The target is urease subunit gamma from Proteus hauseri: MELTPREKDKLLLFTAGLVAERRLAKGLKLNYPESVALISCAIMEGAREGKTVAQLMSEGRAVLTAEQVMEGIPEMIKDIQVECTFPDGTKLVSIHDPIV

The starting binder is a nanobody, numbered sequentially along its chain: QVQLVESGGGLVQAGGSLRLSCAASGSISSIYNMGWYRQAPGKQRELVAAIYFLGSIVYADSVKGRFTISRGNAKNTVYLQMNSLSVEDTAVYYCAAEVILLSSDGTFAYRIAYWGQGTQVTVSS

Modelled complex:
């Protein structure tokens, strides 16, 4: 079975999120790309479950705490933008200050 | 309010098996993780196994290969299959979950931990 380029990109992002989640579960603090990947995956999964853009913008800020990431990461990540497919179309979900 | 209800504890002979279940109910936006902790008399509560939102699973070293955590289709239920039990597994087993709740106006999300009341597992020799 062959995947389109867009499907491959989402699979890679999902894989990165799984790695990040496993490291977090072991008690490791996440670095920059791990933090972005995990938050992005949570948003994409929420969209697949039928949550609204508004719910995802709020919940995206509860995925990781400052204690779960390496020092300086909350300040480095100002916005995360995730393209998600909803029943009524593809929309961009933007999470402002996702780690507080 | 969120509630976690455990079942499946009891008395079992060494070498036997038990299966624990836990169901979460209430107004929950997301379940970030669910799992099992245990506390033996005179010891601190310790993680046994947990399953995370994206499907990552962690086990305590003492239970690897003997215990299996799994999640129900609706993701609000978690199971712990406990095989090859020994007297060292005797403890109160607690279901725990970190969940995400939304404020009533939807502008804030809160990540909050909930605990069940615990179920006794006793392994006799």
């Amino acid at each position: 079975m062959e995947l389109t380029p867009r499907e491959k990109d989402k699979l890679l992002l999902f894989t990165a999120g799984l790695v990040a989640e496993r490291r977090l579960a072991k008690g490791l603090k996440l670095n920059y790309p791990e933090s972005v990947a995990l938050i992005s995956c949570a948003i994409m999964e929420g969209a697949r479950e039928g949550k609204t853009v508004a719910q995802l913008m709020s919940e995206g800020r509860a995925v990781l705490t400052a204690e779960q990431v390496m020092e300086g990461i909350p300040e480095m990540i100002k916005d995360i933008q995730v393209e998600c497919t909803f029943p009524d179309g593809t929309k961009l979900v933007s999470i402002h200050d996702p780690i507080v | 309010q969120v509630q976690l209800v455990e079942s499946g504890g009891g008395l079992v002979q060494a070498g036997g098996s038990l299966r624990l279940s836990c169901a979460a109910s209430g107004s929950i936006s997301s379940i970030y993780n669910m799992g099992w902790y245990r506390q033996a008399p005179g010891k601190q509560r310790e993680l046994v196994a947990a399953i995370y939102f994206l499907g990552s699973i962690v086990y305590a070293d003492s239970v690897k290969g003997r215990f299996t955590i799994s999640r129900g289709n609706a993701k609000n239920t978690v199971y712990l299959q406990m095989n090859s039990l020994s007297v060292e597994d005797t403890a109160v087993y607690y279901c725990a979950a970190e969940v995400i709740l939304l404020s009533s106006d939807g502008t804030f999300a809160y990540r909050i931990a909930y605990w069940g009341q615990g179920t006794q597992v006793t392994v006799s020799s």

All structures and binding outcomes here are computed predictions, untested by experiment.

Is F53R predicted to let the binder engage the target more strongly? No, far less strongly. In CDR2, the binder's Phe53 rests against target Ala42 and Glu45, and its backbone hydrogen-bonds to target Glu21. With arginine there is no reliable model of the complex, so the cause cannot be traced. The starting design remains the parent sequence, on which the next variant is built.

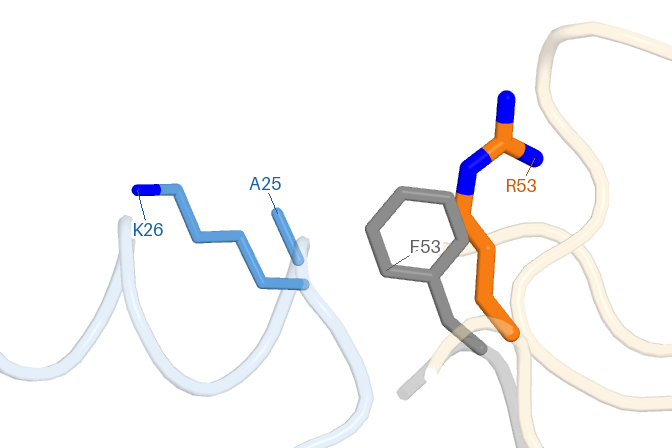
F53R near target Ala25 and Lys26, with the old binder laid onto the new pose, the old side chain gray, the new one orange and target residues blue. Throughout, dashed lines are the polar contacts of just the one model drawn; the discussion ignores those that don't recur across predictions.

Is the A109K variant predicted to bind worse than the parent sequence? Yes, far worse. Both alanine and lysine at this CDR3 position touch target Ser58 and Glu59. However, binder Leu102 loses its packing against target Gln55 and Glu59, and binder Gly106 loses its backbone hydrogen bond to Ser58. The long lysine may push the loop away, despite the acidic residue nearby.

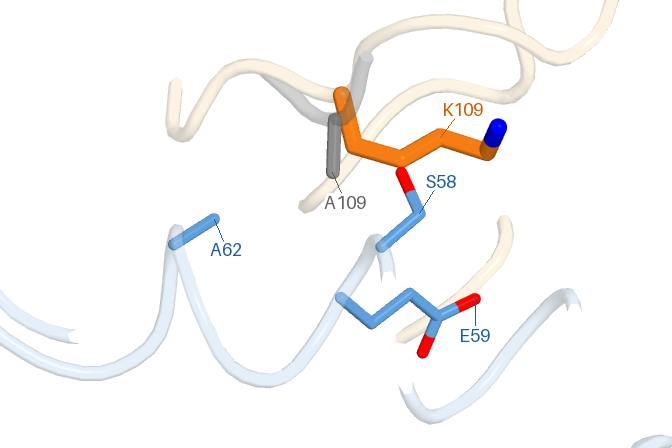
A109K with target Ser58, Glu59 and Ala62.

If the binder carried S56T, would its modelled binding get stronger? Yes, slightly, and the mutation joins the parent sequence. Like serine, this CDR2 threonine hydrogen-bonds to target Glu21 through both backbone and side chain, and lies against target Glu21 and Arg22. The contacts show no difference, though the added methyl group may help hold the hydroxyl in position.

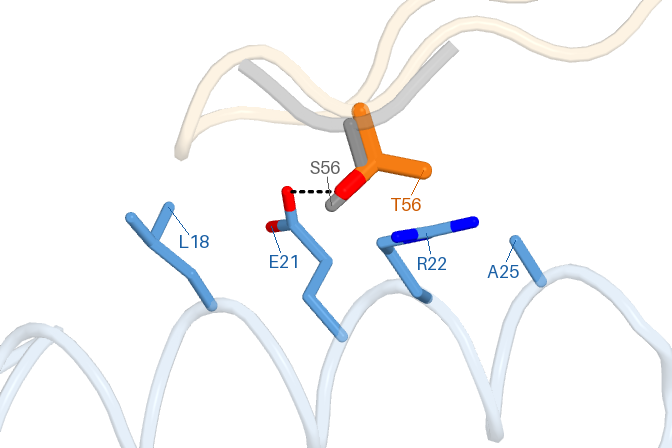
S56T with target Leu18, Glu21, Arg22 and Ala25.

What does F53Y+T56Y+L102H do to predicted affinity? It lowers it. Binder Tyr53 gains a hydrogen bond to target Glu49, and His102 in CDR3 gains one to target Glu59. However, binder Tyr56 lacks threonine's side-chain bond to target Glu21, and binder Ser30 and Gly106 lose their bonds to target Glu59 and Ser58, respectively. The losses may outweigh the gains, but no single mutation can be blamed.

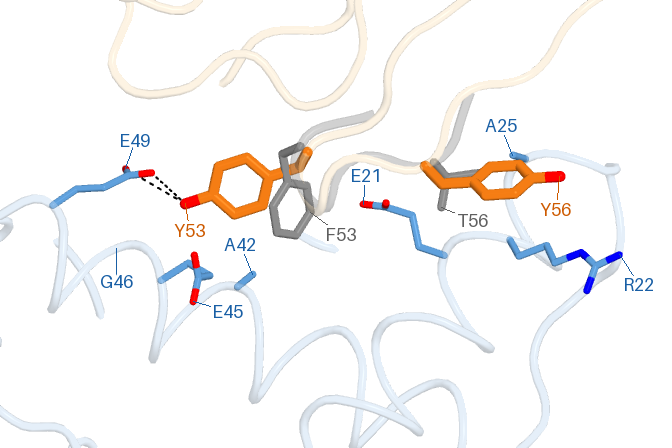
T56Y and F53Y with target Glu21, Arg22, Ala25, Ala42, Glu45 and Glu49.

What is the expected effect of Y52F on binding? Essentially none, so the parent sequence stays. Either ring at this CDR2 position lies against target Glu21 and Ala25, which suggests that the tyrosine hydroxyl contributes little.

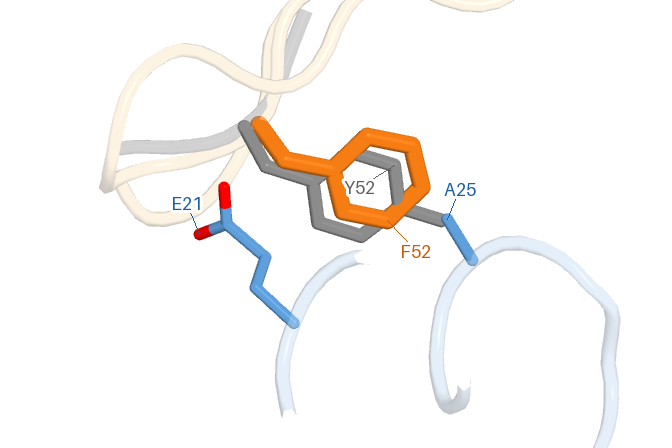
Y52F with target Glu21 and Ala25.

Would S29Y hurt the binder's predicted grip on the target? Yes, it would weaken it greatly. In CDR1, tyrosine keeps the backbone bond to target Lys51 and reaches target Glu49, but gives up serine's hydrogen bond to target Glu59. Neighbouring binder Ser30 also loses its bonds to Lys51 and Glu59. A small polar side chain seems to fit beside these charged residues better than a bulky ring.

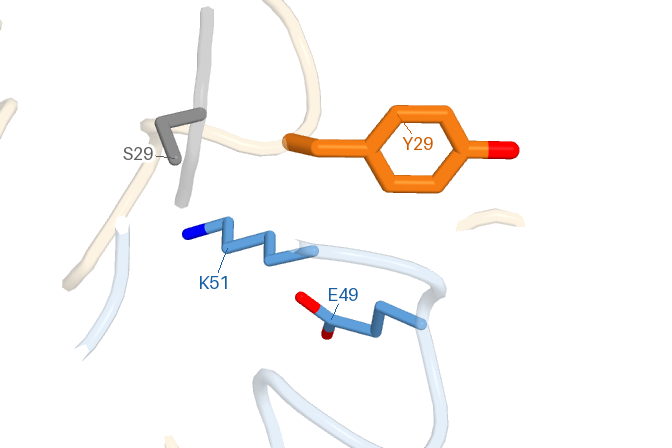
S29Y with target Glu49 and Lys51, the old binder overlaid on the new pose.

Will Y52K+L102R+G106T let the binder engage the target more strongly in the model? No, less strongly. Binder Lys52 still touches target Glu21 but loses the ring's contact with target Ala25. In CDR3, Arg102 settles against target Gln55, Ser58 and Glu59, while Thr106 only grazes the surface and lacks glycine's backbone bond to Ser58. Binder Ser29 also loses its bond to target Lys51. The individual effects of the mutations cannot be separated here.

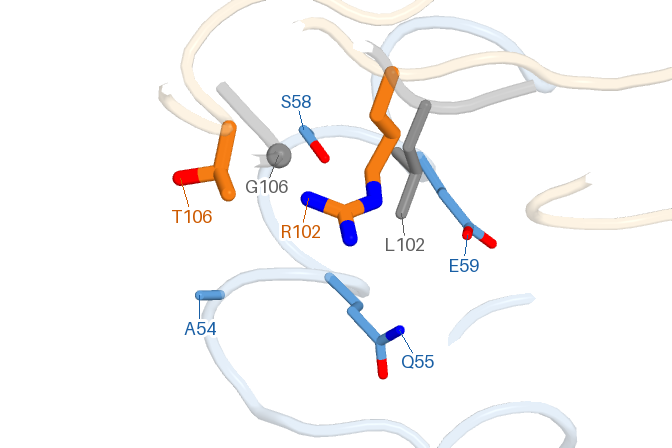
L102R and G106T with target Ala54, Gln55, Ser58 and Glu59.

Is the nanobody expected to bind worse than the parent sequence after R111T? Yes, much worse. Arg111 in CDR3 hydrogen-bonds to target Gln68 and to the backbone of target Val63. Threonine is probably too short to reach these partners, although the variant's placement on the target is too uncertain to confirm this.

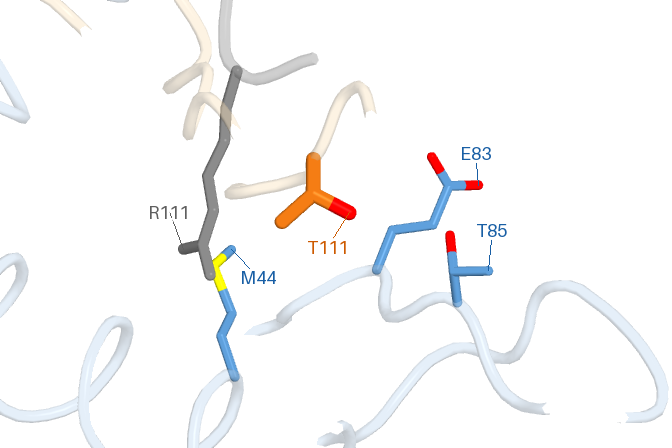
R111T near target Met44, Glu83 and Thr85, the old binder overlaid on the new pose.

If the binder carried F53K, would its predicted binding get stronger? No, it would stay about the same, and phenylalanine is retained. In the current parent sequence, Phe53 touches target Leu38 and Ala42. Lysine keeps the Ala42 contact and adds a backbone bond to target Glu21 and a salt bridge to target Glu49. These gains may be offset by the nearby positive charge of target Lys51 and the loss of binder Ser30's hydrogen bonds. Since lysine is tolerated, positive charge alone cannot explain the F53R result.

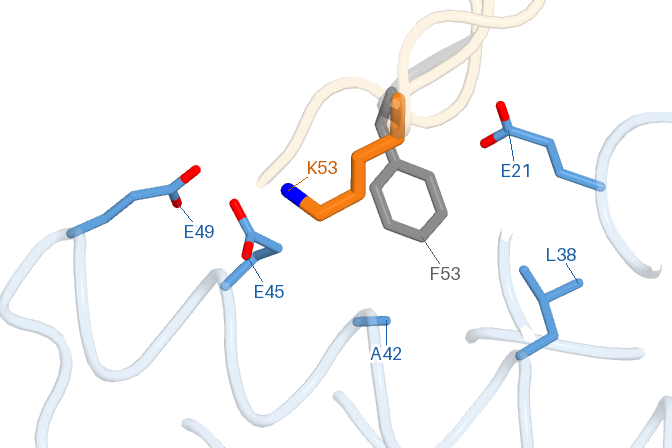
F53K with target Glu21, Leu38, Ala42, Glu45 and Glu49.

What does G106T alone do to computed affinity? It raises it, and the mutation enters the parent sequence. This time the CDR3 threonine keeps the backbone hydrogen bond to target Ser58. Binder Tyr32 gains packing against target Val63, but that also happens in variants that bring no improvement, so the contacts leave the gain unexplained. Replacing a flexible glycine may steady the loop. A mutation from an unfavorable combination can evidently help on its own.

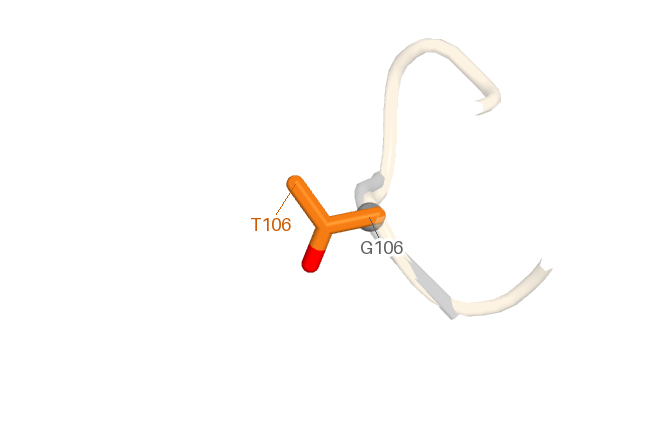
G106T, with no target residue close enough to be drawn.

With Thr106 now in the binder, what is the expected effect of Y52F? Binding is again predicted to be about the same, and tyrosine stays. Phenylalanine preserves the contacts with target Glu21 and Ala25, supporting the view that the hydroxyl is dispensable.

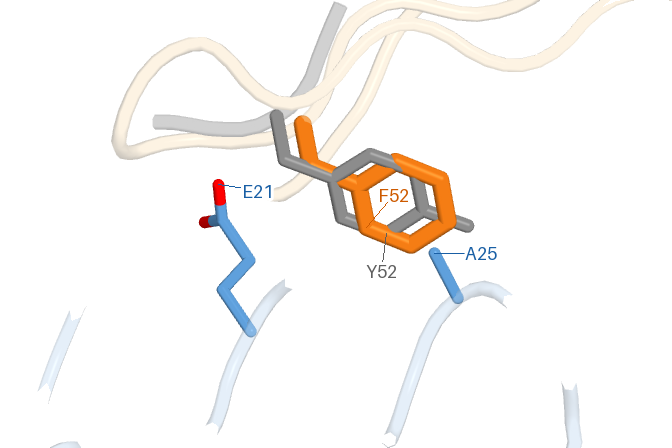
Y52F beside target Glu21 and Ala25.

Would the S30L+Y32W+T107S variant hurt the binder's modelled grip? No, it would improve it, and all three mutations are carried forward. In CDR1, Leu30 trades serine's hydrogen bonds to target Lys51 and Glu59 for packing against Glu59. Binder Trp32 gives up tyrosine's bond to the backbone of target Val63, but its larger ring spans target Leu24, Leu38 and Val63. Binder Ile100 also gains contact with Val63, while position 107 in CDR3 only brushes target Ser58 before and after. Better coverage of a hydrophobic patch is a plausible explanation, though no variant isolates any of these mutations.

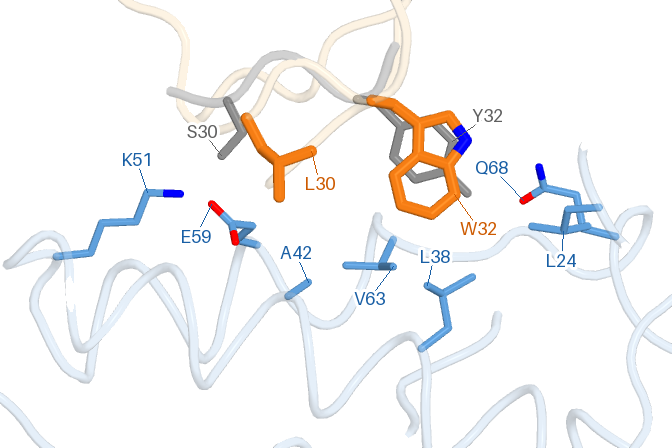
Y32W and S30L with target Leu24, Leu38, Lys51, Glu59 and Val63.

Is T56S predicted to let the binder engage the target more strongly? No, about as strongly, so threonine remains. The restored CDR2 serine keeps the backbone and side-chain bonds to target Glu21, and replaces packing against target Arg22 with a hydrogen bond to its backbone. Threonine's slight earlier advantage is not evident here, suggesting that the shared hydroxyl matters more than the methyl group.

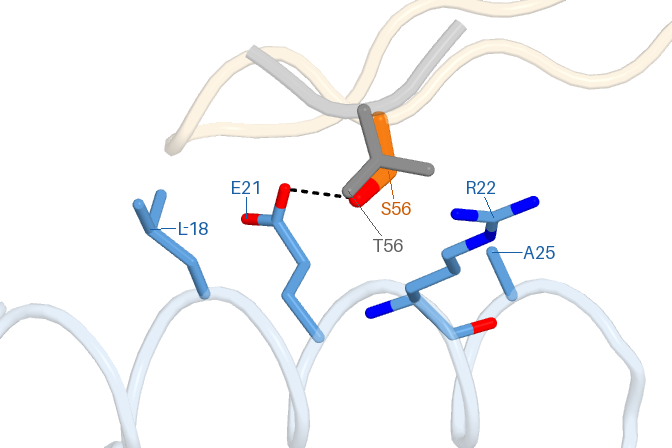
T56S with target Leu18, Glu21, Arg22 and Ala25.

Is the L30M variant predicted to bind worse than the parent sequence? No, about the same, and leucine is kept. Methionine in CDR1 maintains the contact with target Glu59 and also reaches target Ala42, while binder Trp32 gains a bond to the backbone of target Val63. The extra contacts bring no clear benefit, and either hydrophobic side chain appears acceptable.

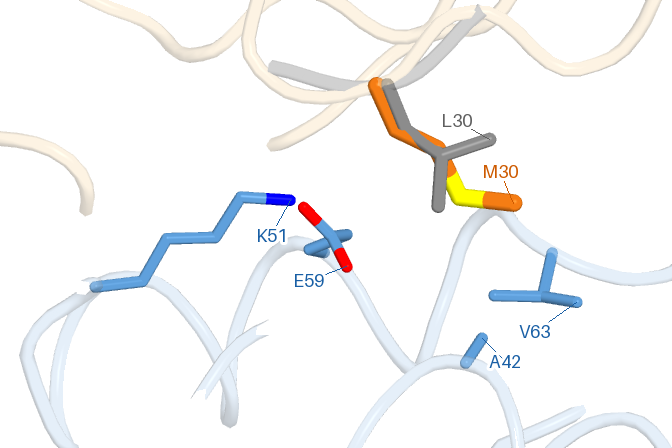
L30M with target Ala42, Lys51, Glu59 and Val63.

If the binder carried F53V+L54R+T56Q, would its computed binding get stronger? No, it would weaken sharply. In the parent sequence, all three CDR2 residues hydrogen-bond to target Glu21, and binder Leu54 nestles among target Gly17, Leu18, Glu21, Leu38 and Cys41. Arginine may suit that largely nonpolar site poorly, but the variant yields no trustworthy bound structure, and any of its mutations could contribute.

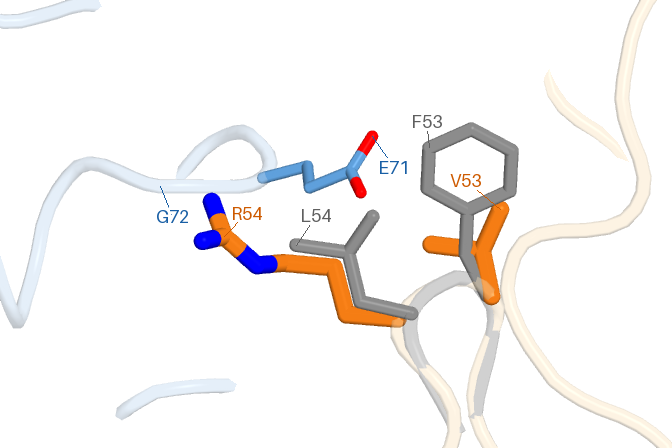
L54R and F53V near target Glu71 and Gly72, the old binder overlaid on the new pose.

What does I100W do to predicted affinity? It lowers it greatly. Ile100 in CDR3 fits against target Glu59, Ala62 and Val63. Tryptophan adds a hydrogen bond to the Ala62 backbone but loses the Glu59 contact. Binder Leu30, Trp32 and Leu54 also lose their packing against target Glu59, Leu24 and Leu18, respectively, suggesting that the large ring disturbs how the other loops sit.

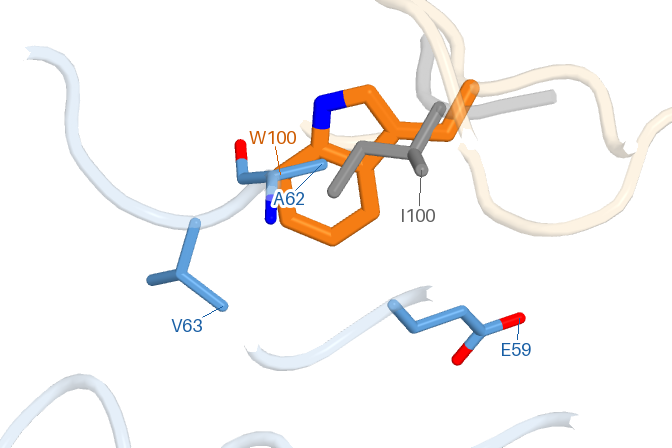
I100W with target Glu59, Ala62 and Val63.

The best design, predicted to bind far better than the starting nanobody, carries S30L+Y32W+S56T+G106T+T107S: QVQLVESGGGLVQAGGSLRLSCAASGSISLIWNMGWYRQAPGKQRELVAAIYFLGTIVYADSVKGRFTISRGNAKNTVYLQMNSLSVEDTAVYYCAAEVILLSSDTSFAYRIAYWGQGTQVTVSS

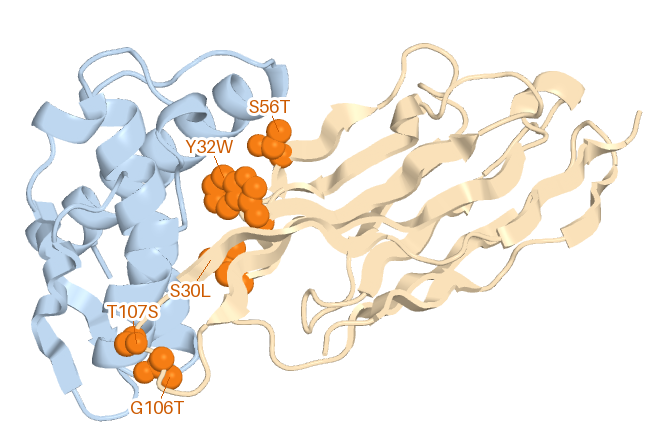
The final complex, with the target pale blue, the binder pale orange and the side chains that differ from the start shown as orange spheres.

Against this target, the predictions favor a CDR2 whose backbone, from positions 53 to 56, hydrogen-bonds to target Glu21. Around it they favor threonine or serine at binder position 56, tyrosine or phenylalanine at 52, and the retained leucine at 54 in its nonpolar site. Position 53 accepts phenylalanine or lysine. In CDR1, they favor a small serine at 29 beside target Lys51 and Glu59, and leucine or methionine at 30 together with tryptophan at 32, which covers target Leu24, Leu38 and Val63. In CDR3, they favor isoleucine at 100 and alanine at 109 for a close fit, threonine at 106 with its backbone bonded to target Ser58, and arginine at 111 to reach target Val63 and Gln68.

The predictions argue against bulky replacements at binder positions 29, 100 and 109, arginine at 53, a short side chain at 111, and the combined replacement of 53, 54 and 56. They also caution against judging a mutation by its own new contacts, since a local gain can come with losses elsewhere in the interface.